# Changing a nanobody against a Golgi-associated PDZ protein

The target is human Golgi-associated PDZ and coiled-coil motif-containing protein.

Target sequence: HHHHHHHHHHSSGHIEGRHMENLYFQGIRKVLLLKEDHEGLGISITGGKEHGVPILISEIHPGQPADRCGGLHVGDAILAVNGVNLRDTKHKEAVTILSQQRGEIEFEVVYV

Starting nanobody, numbered sequentially along the chain: EVQLVESGGGLVQAGGSLRLSCVASGILISKHLMAWYRQPPGNERDWVATIFGEVKGYADSVKGRFTVSRDNAKNTLYLQMNSLEPEDTATYYCWDMEYDIWGQGTLVTVSS

Predicted starting complex, target first:
């Protein structure tokens, strides 16, 4: 509820508001995930710009890095990964970006 | 077998309302991204609305007039269409993203 946003939150927002104006600003979390190169992230995603909703976690695979990190949940919107903005990405674009991340991976997420 | 069956289309005067239904069988829609599309006569299929969990998205042309919703107990997706305009005339389809399946469509005709 404190109004101190992350430093890029509210300047000139580009997509009118349905993802940015509401509860998204409350409860934005940065979550660190550690994975080995032989592993995937352990998530499935849905959504994307062409569907008018954010990139959303649809599944957390048991025992995989996302499950092990404990900070990601089904229904979370992925706003960014390792500083790469996903707020305005198409589904396949997001899949590609997420699949390229290695090692220590920082997720910026919010539960809608 | 997996099926999506739309209903509720018909002829309505401009300014009127209709509610479309999409009954799913052979799948549970509660955990899937579901969407409504429409195909105006002689044109391509256009995205209308999306729902995943409680997250909803709408095309600019229908915002404020259309509402997508779901009744999980009835395994049914709805589209409430208000303030209908002649430009809303189209065959309306429901779509399940996970299985990439479509219903047969239901025709909506909005007369001036």
């Amino acid at each position: 509820h404190h109004h101190h946003h992350h430093h890029h939150h509210h300047s000139s927002g580009h997509i009118e508001g349905r993802h940015m104006e509401n509860l998204y600003f409350q409860g934005i979390r940065k979550v660190l995930l550690l994975k080995e190169d032989h592993e995937g992230l352990g998530i499935s995603i849905t959504g994307g710009k062409e569907h008018g909703v954010p990139i959303l976690i649809s599944e957390i695979h048991p025992g995989q890095p996302a499950d092990r990190c404990g900070g990601l949940h089904v229904g979370d919107a992925i706003l960014a990964v390792n500083g790469v903005n996903l707020r305005d990405t198409k589904h396949k674009e997001a899949v590609t970006i997420l699949s390229q991340q290695r090692g220590e991976i920082e997720f910026e997420v919010v539960y809608v | 077998e997996v099926q999506l069956v739309e209903s509720g289309g018909g002829l309505v005067q401009a300014g009127g309302s209709l509610r479309l239904s999409c009954v799913a069988s052979g799948i549970l829609i509660s955990k899937h991204l579901m969407a409504w599309y429409r195909q105006p006569p002689g044109n391509e299929r256009d995205w209308v609305a999306t729902i995943f969990g409680e997250v909803k998205g709408y095309a600019d042309s229908v915002k404020g007039r259309f509402t997508v919703s779901r009744d999980n107990a009835k395994n049914t997706l709805y589209l409430q269409m208000n303030s209908l305009e002649p430009e809303d005339t189209a065959t309306y389809y429901c779509w399940d993203m996970e299985y990439d399946i479509w219903g047969q469509g239901t025709l909506v005709t909005v007369s001036s």

All structures here are computed, and every statement about binding is a prediction drawn from them, not a measurement.

## K56T

Lys56, in the binder's CDR2, only grazes target Gly52 and Val53. The K56T variant is predicted to bind about as strongly as its parent, the best design so far. Threonine grazes the same residues and target Gly17, suggesting that lysine's length and charge add little here. The change is not kept.

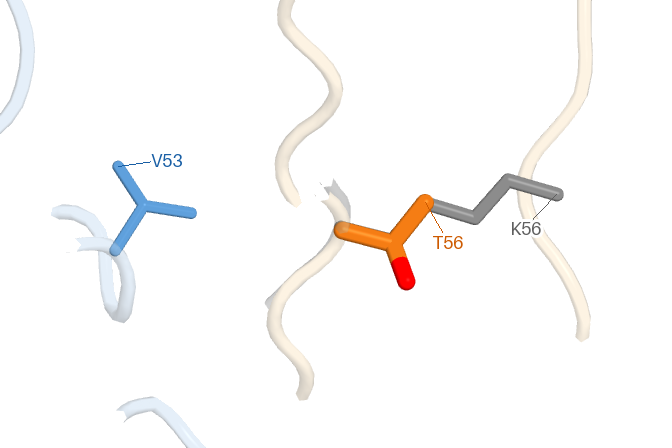
K56T near target Val53, with the old side chain gray, the new one orange and target residues blue. These views use one predicted model apiece and draw its polar contacts as dashes; some don't hold up in repeat predictions, and the text doesn't count them.

## V55R

The binder's Val55, also in CDR2, rests against a nonpolar patch of target Val53, Leu56 and Val112. Following V55R, the complex is predicted to show greatly impaired binding, and the change is dropped. The variant has no reliable docked position. A long, charged side chain is probably a poor match for this patch.

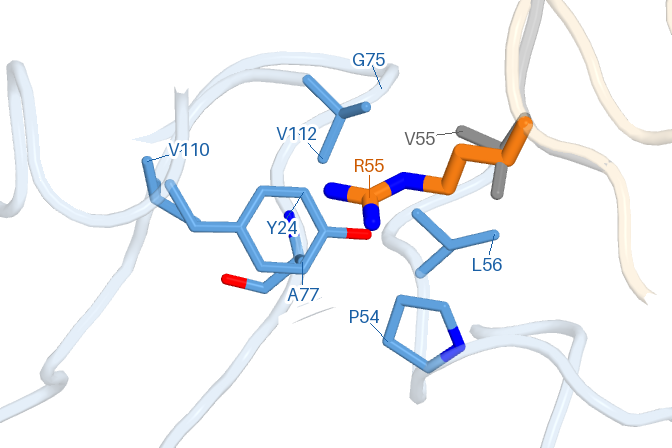
V55R near target Pro54, Leu56 and Val112.

## L33P+G57D

In the binder, Leu33 of CDR1 lies against Thr46 on a target strand, while Gly57 of CDR2 brushes target Gly52 and Val53. Introducing L33P+G57D sharply decreases predicted affinity, so the parent stays. No dependable arrangement of the complex emerges. Proline could distort the backbone, or aspartate could crowd the target loop, but the two effects cannot be separated.

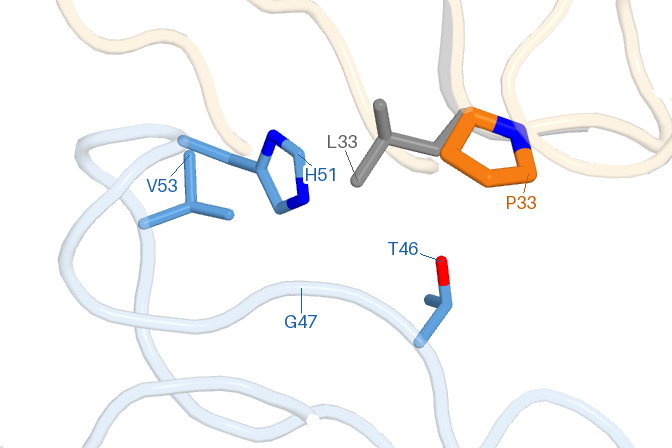
L33P near target Thr46, Gly47, His51 and Val53.

## E54R+E98K

Neither Glu54 in the binder's CDR2 nor Glu98 in its CDR3 makes a lasting contact with the target. E54R+E98K seems to enhance affinity in the model, and this variant becomes the parent.

Arg54 lies against target Tyr111 and Val112 and hydrogen-bonds to the Val112 backbone. Lys98 forms a salt bridge with target Glu59. Both changes replace a negative charge with a long, positive side chain that can reach an oxygen on the target. Either or both may supply the gain.

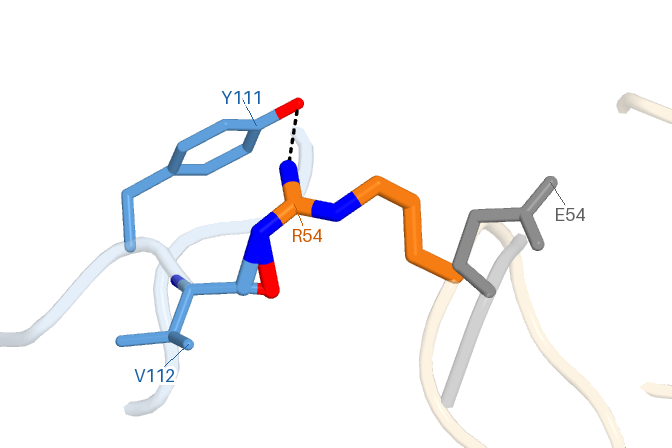
E54R near target Tyr111 and Val112.

## V55M+G57S

In the new parent, binder Val55 contacts target Val53 and Leu56, and binder Gly57 skims target Gly52 and Val53. The V55M+G57S variant is predicted to bind less strongly and is set aside.

Met55 additionally reaches target Pro54 and Val112, and Ser57 hydrogen-bonds to the backbone of target Gly52. Binder Tyr37 and Trp47 gain hydrogen bonds to target His51, and binder Met97 meets target Thr46, but binder Thr50 stops packing against His51. This rearrangement may cost more than it gains, although the contacts alone do not explain the result.

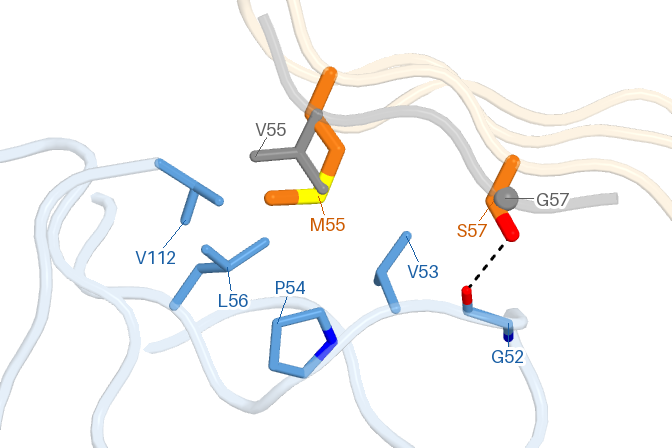
V55M+G57S near target Gly52, Val53, Pro54, Leu56 and Val112.

## V55Y

This change puts an aromatic ring where binder Val55 meets target Val53 and Leu56. Following V55Y, the modeled complex shows impaired binding, and valine is retained. Tyrosine keeps those contacts, adds target Pro54 and Val112, and hydrogen-bonds to the backbone of target Gly75. Extra contacts need not mean a better fit: the ring may be too bulky to sit comfortably.

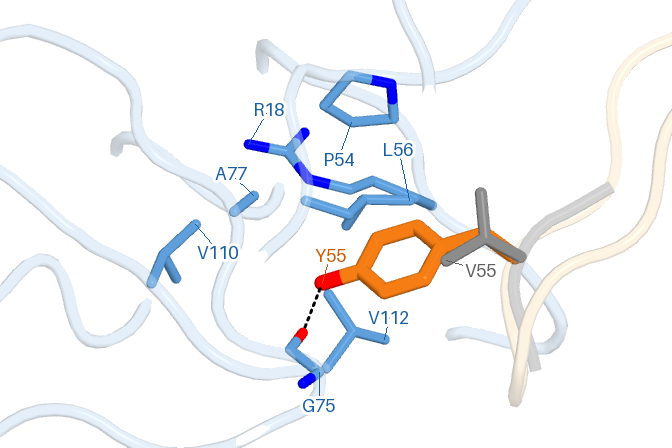
V55Y near target Pro54, Leu56, Gly75 and Val112.

## K56T on the E54R+E98K parent

In this parent, binder Lys56 has just a glancing contact with target Val53. Introducing K56T leaves predicted affinity essentially unchanged. Threonine lightly touches target Gly52 and Val53, again suggesting a peripheral position where either side chain will serve. Lysine stays.

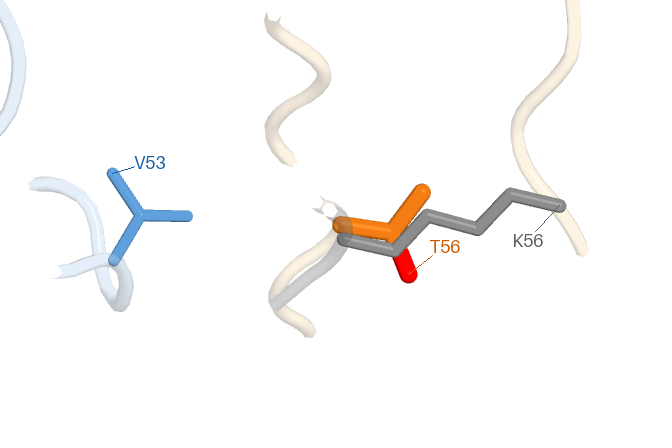
K56T near target Val53.

## W95S

Trp95, in the binder's CDR3, presses against His51 on a target helix. W95S seems to diminish modeled affinity severely and is discarded. Serine makes no steady contact with the target, and binder Met97 also loses its hold on target His91. The broad tryptophan ring probably both covers His51 and helps to position the neighboring part of CDR3.

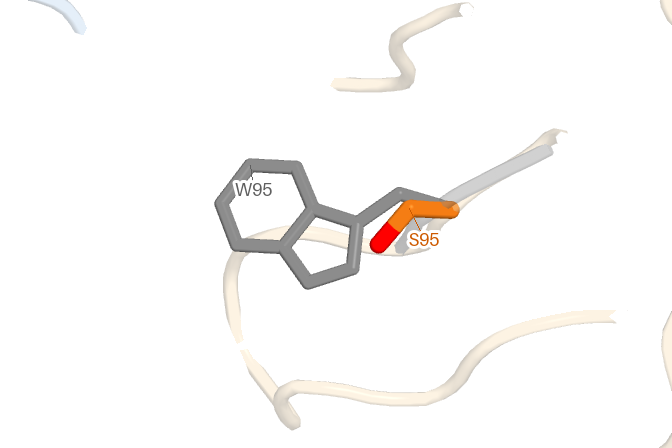
Close-up of W95S, with no target residue near enough to be drawn.

## R54H+M97F

Binder Arg54 contacts target Tyr111 and Val112, with a hydrogen bond to the latter's backbone, while binder Met97 lies against target His51 and His91. The R54H+M97F variant is expected to bind far less strongly, and neither change is kept. Its placement on the target is uncertain. Histidine lacks arginine's reach and dependable charge, and phenylalanine lacks methionine's flexibility, so either could be responsible.

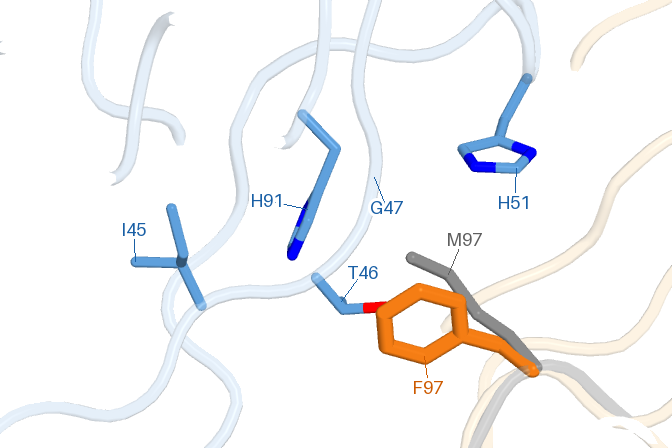
M97F near target Thr46, His51 and His91.

## V55Y+M97P

These changes affect binder Val55, against target Val53 and Leu56, and binder Met97, against target His51 and His91. Following V55Y+M97P, the complex is predicted to show severely impaired binding, and the parent stands. No convincing binding geometry is found. V55Y alone still docks and costs less, so proline probably adds damage by removing methionine's packing or constraining CDR3.

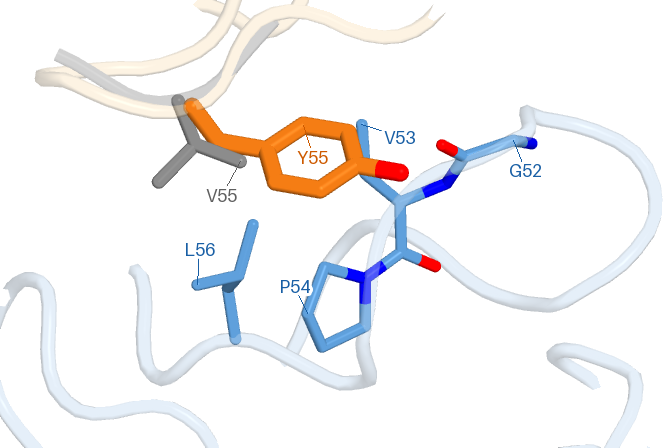
V55Y near target Gly52, Val53, Pro54 and Leu56.

## G53L

Gly53, in the binder's CDR2, has no side chain and no sustained target contact. Introducing G53L increases predicted affinity, and the parent now carries G53L+E54R+E98K.

Leucine just reaches Val74 and Gly75 of the target. It may cover a little nonpolar surface, and replacing flexible glycine may also steady CDR2. Such light contacts do not fully account for the gain.

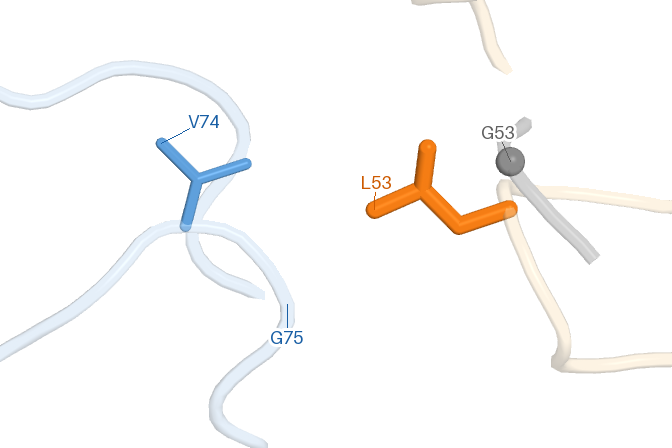
G53L near target Val74 and Gly75.

## V55M+K98R

Binder Val55 now sits against target Val53, Leu56 and Val112, and binder Lys98 pairs with target Glu59. V55M+K98R seems to diminish affinity in the model and is not adopted. Arginine preserves the salt bridge, while methionine adds target Pro54 to valine's contacts. The loss echoes V55M+G57S and suggests that methionine fits less well, but neither variant tests it alone.

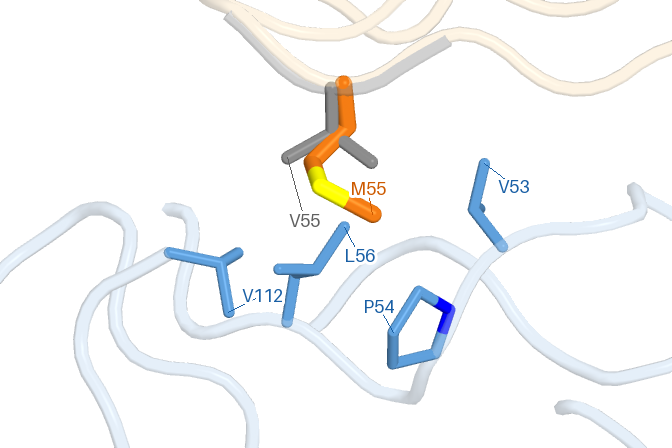
V55M near target Val53, Pro54, Leu56 and Val112.

## T50I+V55I

Thr50, in the binder's CDR2, hydrogen-bonds to the backbone of target His51 and packs against that residue and target Val53. Binder Val55 occupies the adjoining nonpolar patch. The T50I+V55I variant is predicted to bind much less strongly, so both changes are dropped.

The model cannot place this binder with confidence. Isoleucine has no hydroxyl to offer at position 50 and adds bulk at both sites. Lost hydrogen bonding and crowding are both plausible causes.

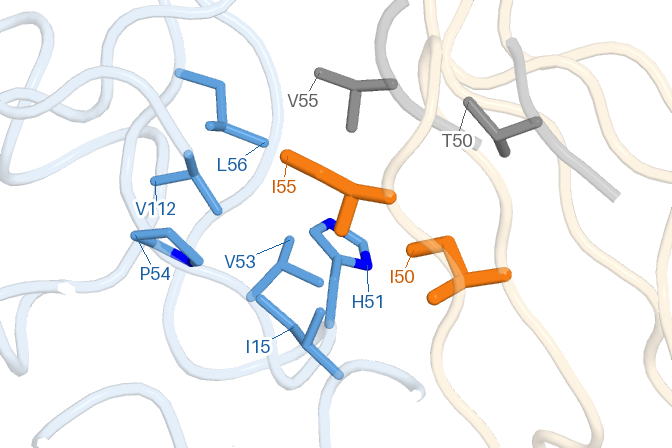
T50I+V55I near target His51, Val53, Leu56 and Val112.

## L33R+F52M

Binder Leu33 and Phe52, the latter in CDR2, both contact target Thr46, and Phe52 extends over target Leu56 and Ser58. Following L33R+F52M, the modeled complex shows greatly impaired binding, and the pair is rejected. The variant finds no trustworthy docked position. Arginine brings charge into a packed region and methionine gives up a flat ring over the target's strands, but their separate costs are unknown.

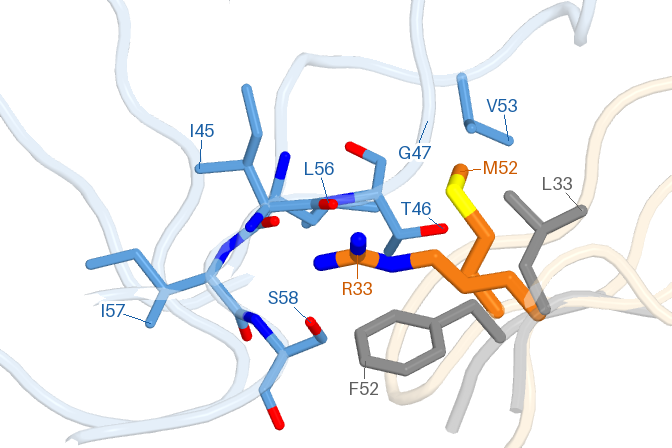
L33R+F52M near target Thr46, Leu56 and Ser58.

## L33I

Here binder Leu33, against target Thr46, is exchanged for its isomer. Introducing L33I greatly decreases predicted affinity, and leucine stays. Isoleucine still contacts Thr46, but binder Met97 loses target His91. Isoleucine branches closer to the backbone, which may disturb neighboring side chains. Equal size and similar chemistry do not guarantee an equal fit.

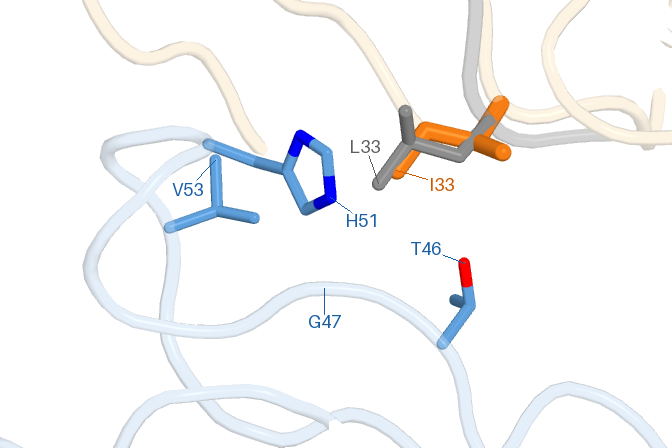
L33I near target Thr46, Gly47, His51 and Val53.

## R54E

Binder Arg54 rests on target Val112 and hydrogen-bonds to its backbone, and this change restores the starting glutamate. R54E seems to diminish computed affinity, so arginine is retained.

Glutamate makes no persistent contact. Unlike arginine, it cannot normally donate a hydrogen bond to a backbone oxygen. This reversal isolates a contribution from Arg54, whereas the separate value of Lys98 remains untested.

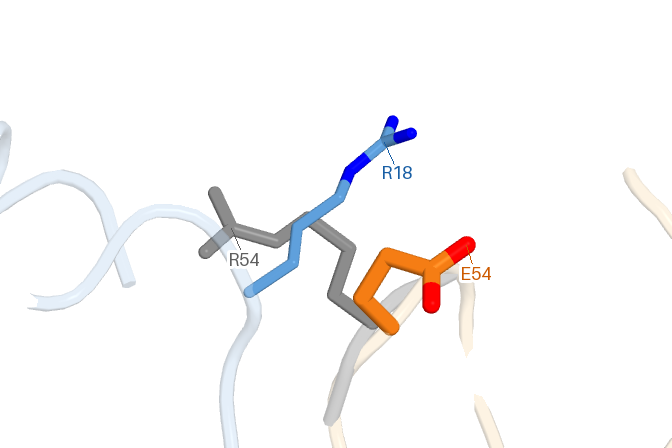
R54E near target Arg18.

## L33A+L53I

Binder Leu33 packs against target Thr46, and binder Leu53 brushes target Val74 and Gly75. The L33A+L53I variant is expected to bind less strongly and is not carried forward. Both replacements keep those contacts, and binder Met97 now also reaches Thr46. Methionine may partly fill the space left by alanine, which could explain why the loss is milder than with L33I. Neither change can be blamed alone.

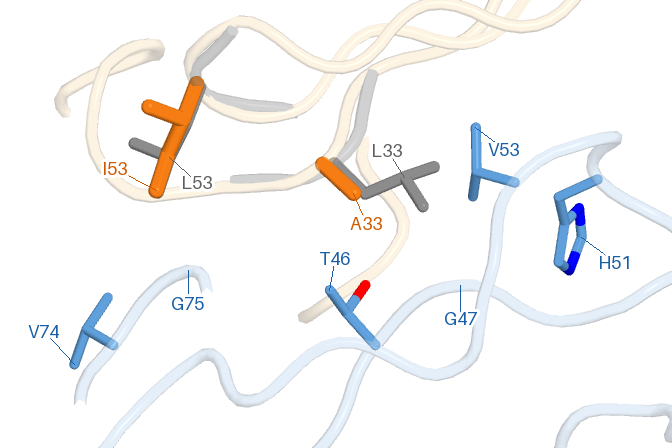
L33A+L53I near target Thr46, His51, Val74 and Gly75.

## W95L

This change replaces binder Trp95, against target His51, with a smaller nonpolar residue. Following W95L, the complex is predicted to show much weaker binding, and tryptophan stays.

Leucine fails to hold a target contact. Binder Leu33 shifts from target Thr46 to His51, and binder Met97 loses target His91. Together with W95S, this suggests that the position needs tryptophan's size and shape, and that nonpolar character alone is insufficient.

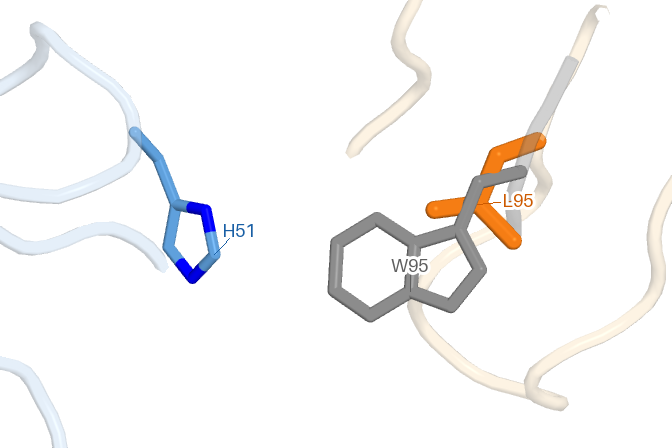
W95L near target His51.

## L53V

Binder Leu53, in light contact with target Val74 and Gly75, is shortened by one carbon. Introducing L53V sharply decreases predicted affinity, and the change is discarded. Valine makes no steady target contact. Losing so light a touch hardly explains so large a drop, especially as the earlier glycine also lacked it. Branching next to the backbone may unsettle CDR2.

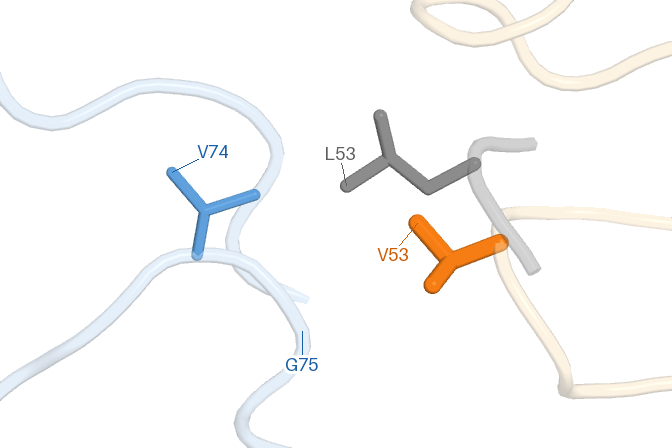
L53V near target Val74 and Gly75.

## The final design

The best design carries G53L+E54R+E98K. It is predicted to bind far better than the starting nanobody, and its interface is modeled with confidence.

Final sequence: EVQLVESGGGLVQAGGSLRLSCVASGILISKHLMAWYRQPPGNERDWVATIFLRVKGYADSVKGRFTVSRDNAKNTLYLQMNSLEPEDTATYYCWDMKYDIWGQGTLVTVSS

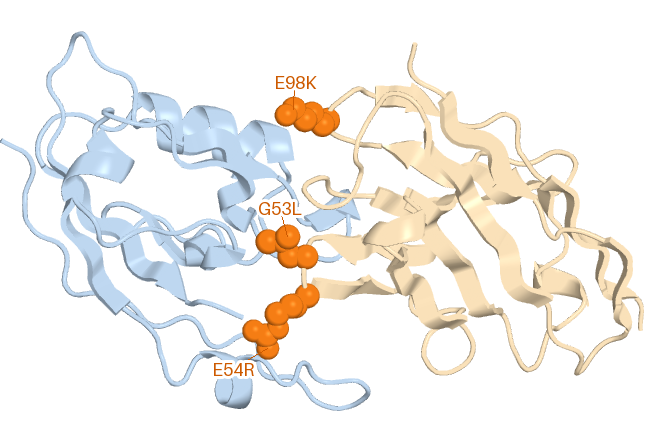
The whole final complex, with the target pale blue, the binder pale orange and side chains that differ from the start as orange spheres.

## What the target wants from a binder

The predictions favor close packing around target His51, which is surrounded by binder Trp47, Thr50, Trp95 and Met97. Position 95 needs a large ring, since both smaller replacements are costly. Thr50 supplies a hydrogen bond to the target backbone and flexible Met97 reaches target His91, although these two are changed only in pairs and Trp47 is never varied.

Over the target's strands, the models favor leucine at binder position 33 against target Thr46, with binder Phe52 alongside. Compact valine at binder position 55 suits the patch of target Val53, Leu56 and Val112, and every variant with a larger residue there fares worse.

At the edges, the predictions favor leucine at binder position 53 and a long, positive hydrogen-bond donor, arginine, at 54. Binder Lys98 complements target Glu59, though its benefit is not isolated. Binder position 56 accepts lysine or threonine.

The changes to avoid, on these predictions, are bulk or charge at binder position 55, a smaller residue at 95, glutamate at 54, isoleucine at 33 and valine at 53. Proline at 33 or 97 is also suspect, though seen only in pairs. Preserving the fit of the central side chains appears to matter more than adding contacts.